# Redesigning an antibody against a winged helix-turn-helix regulator

The target was a winged helix-turn-helix transcriptional regulator from *Candidatus* Limadaptatus.

Target sequence: MEEKKFISICKALGDNNRMKIVKMLKKGSLCANDILKHLDCSQPTLSYHMKLLVESGIVRSRKQGLWTFYTVDRRVADNFAAHIVNVCTPAEELAKDADPAK

Starting antibody Fv, with heavy and light chains each numbered sequentially: VH: EVQLLESGGGLVQPGGSLRLSCAASGFTFSDRKMDWVRQAPGKGLEWVSGITKDGSNTVYADSVKGRFTISRDNSKNTLYLQMNSLRAEDTAVYYCTRGSIQDTFIMEVWGQGTTVTVSS VL: DIQMTQSPSSLSASVGDRVTITCQASQDINYYLNWYQQKPGKAPKLLIYDADYLQTGVPSRFSGSGSGTDFTFTISSLQPEDIATYYCQQDKEPPFTFGGGTKVEIK

The predicted pose of the binder on its target:
């Protein structure tokens, strides 16, 4: 994962409301009205949060009619989790893992 | 066990009407997007219509707009397709599909289908 | 509408052969691409979603790849039970269009 993208995702998830939103999306794709039912904020405030999540790439948006649906991008989430493990792994251990690829 | 069971197919004359039903069991029906997909004899798959989990948003293929109406009754765990002004080209096996929990737009589960034949 | 062009329309291969099917979208669909298997007289079954994620319970000999407009479906070692028609399908936007299908047969 590119470092700039990784940092962008960290910034997007580094908020209590945005973490709550991402946790809600574990139940499937949701539209804004679904999210507002469980979040104590205004619709403009939610739109701001969704913009940050979508711009980071951790959340995808899809239109059907007049509605926008949000889904966690599983590919981005998996790569993000792997990158955290890599960042936190001692350099000596990373060197061992890099050599076995033969 | 997750099951989708379509019914209501049959033989109908051009210009006629049929109502298809899809009975759902083994999951929380009100949490899932549902779609109808059809397959003409010897042909490929054609998406027909989709409906959101609460029924508030519906979409249709151009070939069926104005003639078909998708609906759902979440208290009965049943999806419907009202088909009006039927044409010979509507002859197909009709499948109902259920969205995935990971991404509700992915057609994860399919019923066995019900056959509609439009013929004079 | 997003058109999905699938190739070939049919193929024959021997048991154990590597089988490759391609799918091309008329516009960028990112990773919004699914693959289905339909055995004769049966309903379609989802094999692969989001271009390359294997559906639960699907054997690992099935795989997908690609993004944007060009996608590939592969059976690494064809088995007798893989006789079916295979369809790609985009779920980026309605109408959620399918490819024309690829009929796979055993020689």

All structures and binding effects described here were predicted by computation, not measured in a laboratory.

## Round 1

Modelling of heavy Ser56 to Thr together with heavy Asn57 to Thr placed the variant far below the starting design, which remained the parent sequence. In CDR-H2, Ser56 had only grazed target Trp67, whereas Asn57 had packed against it and hydrogen-bonded to the side chain and backbone of target Gln64. The variant had no reliable docked structure. Threonine probably could not replace the longer amide, although neither substitution was tested alone.

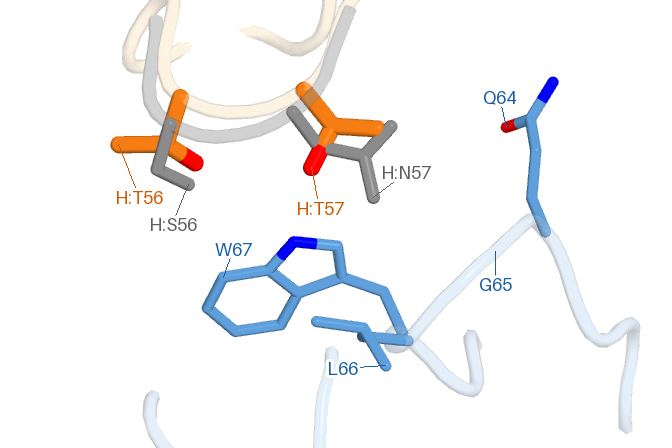
Heavy Ser56 to Thr and Asn57 to Thr, with old side chains gray, new ones orange, and target residues, including Gln64 and Trp67, blue. Only one of the repeated predictions is pictured each time, with dashes for its possible hydrogen bonds; the description keeps to bonds found in a majority of the models.

## Round 2

With heavy Gln102 to Tyr and light Tyr53 to Phe, predicted affinity rose above that of the parent sequence, and both were kept. In CDR-H3, Gln102 had made little contact, but tyrosine lay against target Thr71 and Arg74 and hydrogen-bonded to the latter's backbone. In CDR-L2, Phe53 still packed against target Arg74 and Arg75 but, lacking a hydroxyl, lost the bond to target Asp78. This round could not divide the credit.

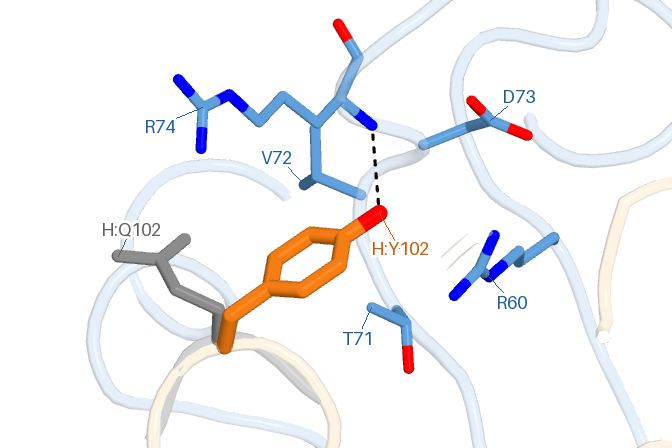
Heavy Gln102 to Tyr beside target Thr71 and Arg74.

## Round 3

Were the binder to take on heavy Asp103 to Asn, the predicted result would be a large loss of binding. This CDR-H3 aspartate had formed salt bridges with target Arg60 and Arg62, and the variant could not be docked with confidence. Asparagine is similar in size but neutral, which pointed to charge as the essential feature.

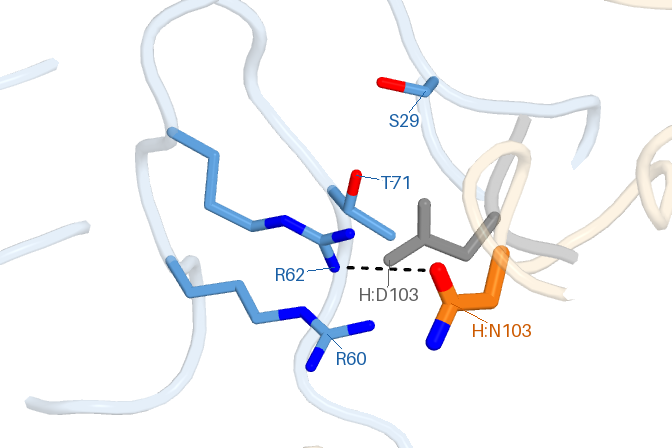
Heavy Asp103 to Asn near target Arg60 and Arg62.

## Round 4

Heavy Ile101 to Phe was combined with heavy Tyr102 to Ile. Relative to the parent sequence, computed affinity was sharply lowered. Ile101 had rested against target Lys27, and Tyr102 against target Thr71 and Arg74. No dependable complex emerged, so the added bulk at 101, the loss of tyrosine's ring and hydrogen bond, or both could have been responsible.

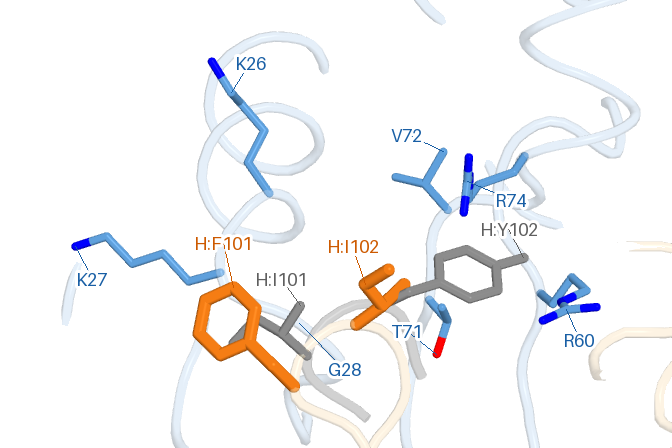
Heavy Ile101 to Phe and Tyr102 to Ile with target Lys27, Thr71 and Arg74.

## Round 5

With heavy Ile101 to Gln, the binder was expected to bind more tightly, and it became the parent sequence. Glutamine preserved the packing against target Lys27, while its backbone gained a hydrogen bond to that of target Gly28. A flexible, unbranched side chain may have let CDR-H3 settle where the target's helix gives way to a loop.

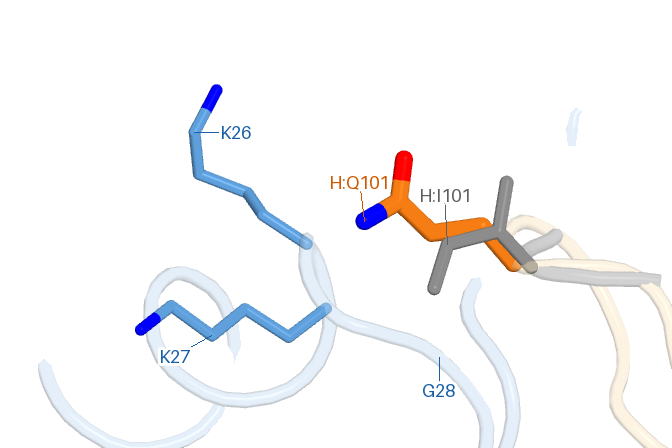
Heavy Ile101 to Gln beside target Lys27 and Gly28.

## Round 6

Modelling of heavy Tyr102 to Gln placed it below the parent sequence. Tyrosine had hydrogen-bonded to the backbones of target Val72 and Arg74, whereas glutamine engaged only Arg74. Light Asp50 gained a salt bridge to target Arg75 but also approached the like-charged target Asp73. This reversal supported a benefit from tyrosine itself in round 2.

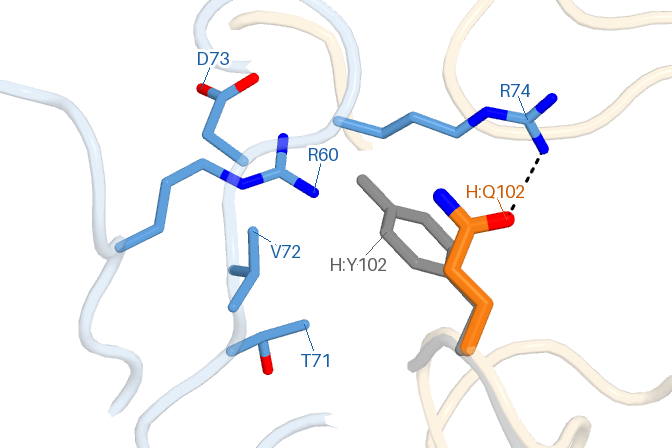
Heavy Tyr102 to Gln near target Val72 and Arg74.

## Round 7

For heavy Lys33 to His, predicted affinity stayed about level with the parent sequence, which was retained. This CDR-H1 lysine had only brushed target Gln64, and histidine made no steady contact. A few contacts shifted elsewhere, apparently with little net effect.

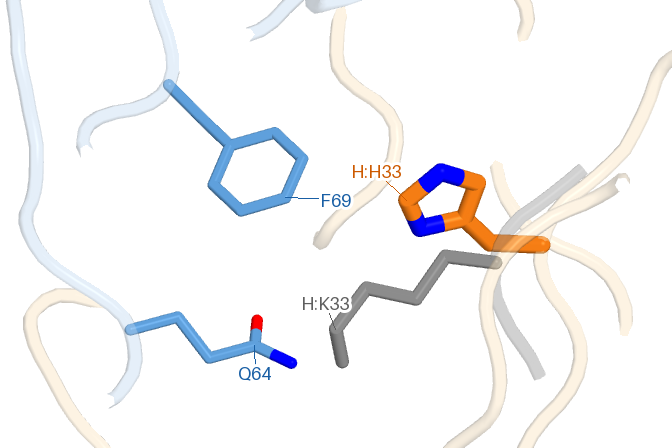
Heavy Lys33 to His with target Gln64 and Phe69.

## Round 8

Introducing heavy Tyr102 to Met was predicted to cause a severe loss of binding. Methionine lay against target Lys26, abandoning tyrosine's bonds to the backbones of target Val72 and Arg74. Heavy Gln101 also lost its packing against target Lys27, and heavy Asp103 its hydrogen bond to target Ser29. A flexible, nonpolar side chain seemed unable to anchor the loop as tyrosine had.

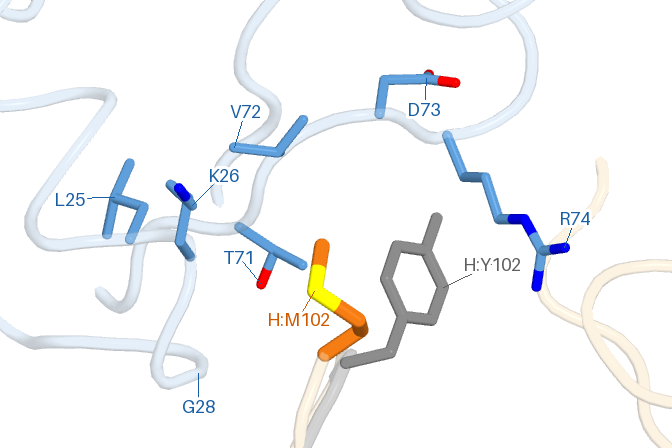
Heavy Tyr102 to Met among target Lys26, Val72 and Arg74.

## Round 9

The next substitution was heavy Ser56 to Gly. Computed affinity was neither clearly raised nor lowered, and serine stayed. Removing the side chain reduced packing against target Trp67 to a glancing touch, suggesting that this contact mattered little and that heavy Asn57 was the likelier source of the loss in round 1.

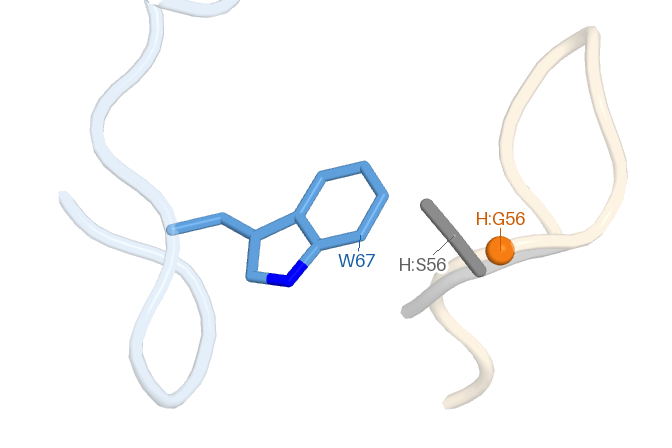
Heavy Ser56 to Gly beside target Trp67.

## Round 10

With light Lys92 to Arg, the binder was expected to bind about as tightly, so the parent sequence stood. Both positively charged residues merely skimmed target Arg62 from CDR-L3, leaving the interface chemistry much the same.

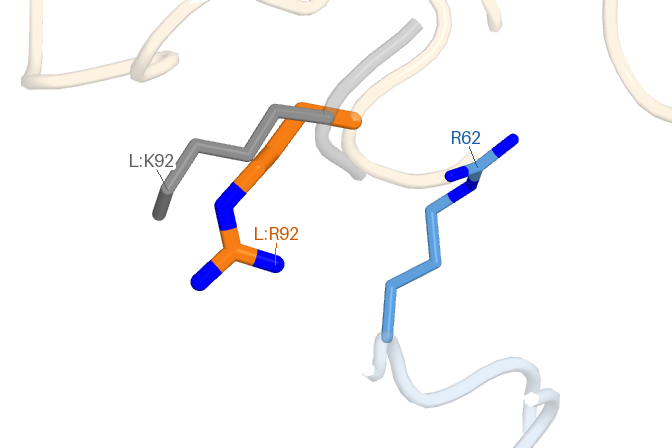
Light Lys92 to Arg near target Arg62.

## Round 11

Modelling of heavy Tyr102 to Phe ranked it below the parent sequence. The ring packed against target Val72 and Arg74 but no longer hydrogen-bonded to their backbones. A backbone bond to target Ser29 appeared, yet heavy Gln101 and Asp103 each lost a contact, and light Asp50 neared target Asp73. Tyrosine's hydroxyl therefore appeared to supply something the ring alone could not.

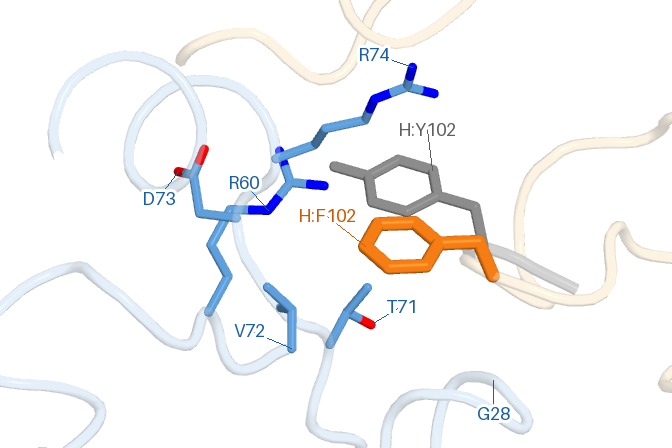
Heavy Tyr102 to Phe beside target Val72 and Arg74.

## Round 12

For heavy Phe105 to Arg, predicted affinity sank far below that of the parent sequence. This CDR-H3 ring had covered Arg62, Gln64 and Phe69 on the target's strands. The variant yielded no trustworthy binding geometry, but arginine plausibly sacrificed aromatic packing while bringing positive charge to an already basic surface.

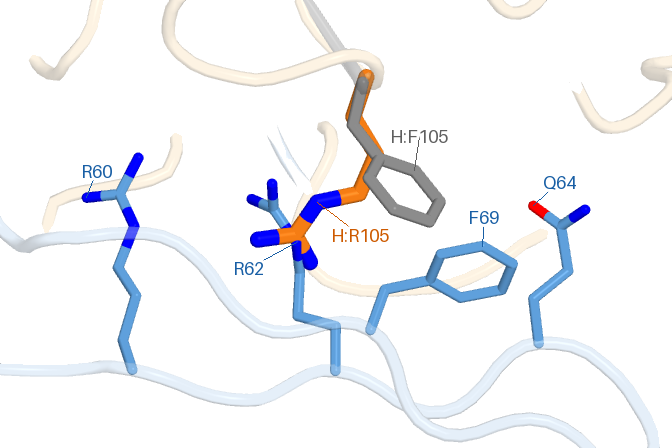
Heavy Phe105 to Arg, overlaid on the parent's pose, near target Arg62, Gln64 and Phe69.

## Round 13

Were light Asp52 changed to Met, the expected result would be weaker binding. In CDR-L2, a salt bridge to target Arg75 gave way to simple packing. Light Tyr31 gained contacts with target Asp73, but heavy Gln101 and Asp103 each lost one. Charge pairing seemed to suit this arginine better, and aspartate was retained.

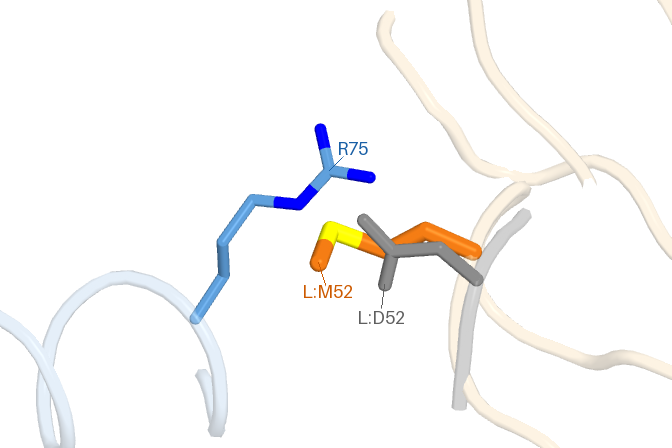
Light Asp52 to Met beside target Arg75.

## Round 14

Heavy Thr104 to Pro came next. Computed affinity was raised, and the substitution entered the parent sequence. Threonine had contacted only target Ser29, whereas proline also packed against target Trp67 and Phe69. Heavy Lys33 now engaged target Gln64 and Trp67, and heavy Thr52 shifted from target Phe69 to Trp67.

Threonine's backbone hydrogen bond to target Ser29 disappeared, as did the bonds from heavy Gln101 to target Gly28 and heavy Asp103 to target Ser29. Broader nonpolar packing, perhaps with a stiffer CDR-H3, apparently outweighed these losses.

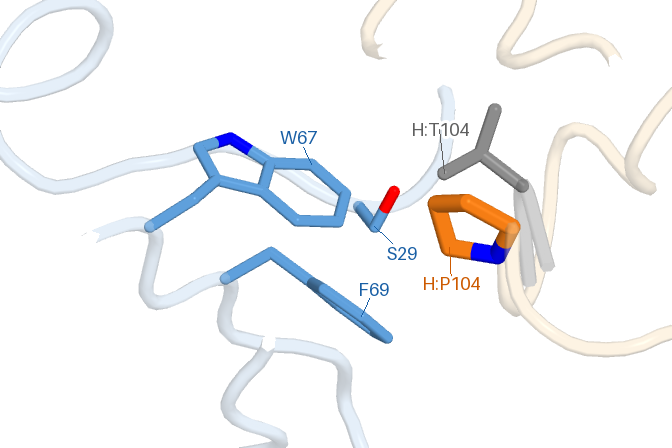
Heavy Thr104 to Pro with target Ser29, Trp67 and Phe69.

## Round 15

With heavy Pro104 to Asn and light Tyr49 to Gln, the binder was expected to bind far less tightly, and neither was kept. Proline had packed against the target's aromatic pair, while Tyr49, a framework residue, had hydrogen-bonded to target Arg74. Without a reliable model of the complex or separate tests, the cause remained unresolved.

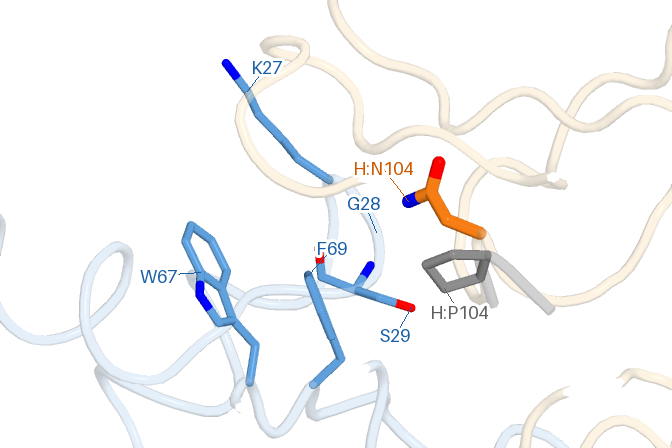
Heavy Pro104 to Asn near target Ser29, Trp67 and Phe69.

## The resulting design

The best design came from round 14 and was predicted to bind far better than the start. It carried heavy Ile101 to Gln, Gln102 to Tyr and Thr104 to Pro, plus light Tyr53 to Phe, whose own effect was never isolated.

Final sequence: VH: EVQLLESGGGLVQPGGSLRLSCAASGFTFSDRKMDWVRQAPGKGLEWVSGITKDGSNTVYADSVKGRFTISRDNSKNTLYLQMNSLRAEDTAVYYCTRGSQYDPFIMEVWGQGTTVTVSS VL: DIQMTQSPSSLSASVGDRVTITCQASQDINYYLNWYQQKPGKAPKLLIYDADFLQTGVPSRFSGSGSGTDFTFTISSLQPEDIATYYCQQDKEPPFTFGGGTKVEIK

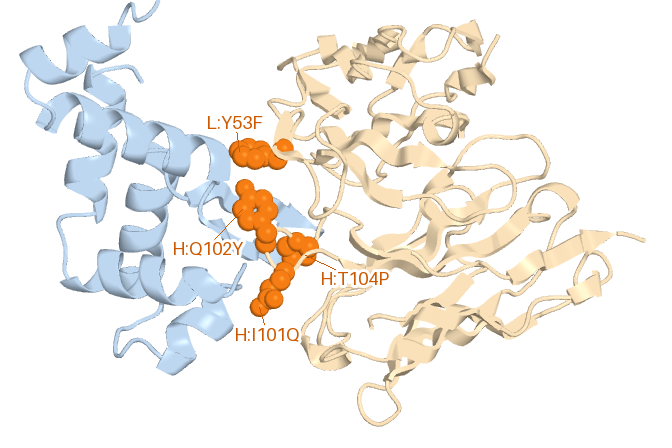
The whole final complex, with the target pale blue, the binder pale orange and substituted side chains as orange spheres.

The predictions favored an interface centered on CDR-H3. On the heavy chain, they preferred flexible, polar Gln101 beside target Lys27, the ring and hydroxyl of Tyr102 at target Arg74, and negative Asp103 against target Arg60 and Arg62. Nonpolar heavy Pro104 and Phe105 suited the surface around target Phe69. Outside this loop, they favored acidic light Asp52 opposite target Arg75 and, less certainly, the amide of heavy Asn57 at target Gln64.

Heavy positions 33 and 56 and light position 92 each tolerated the one alternative tried, although heavy Lys33 was tested before it gained its firmer contacts. The predictions argued against neutralizing the acids at heavy 103 and light 52, putting positive charge at heavy 105, or replacing heavy Tyr102, even with phenylalanine.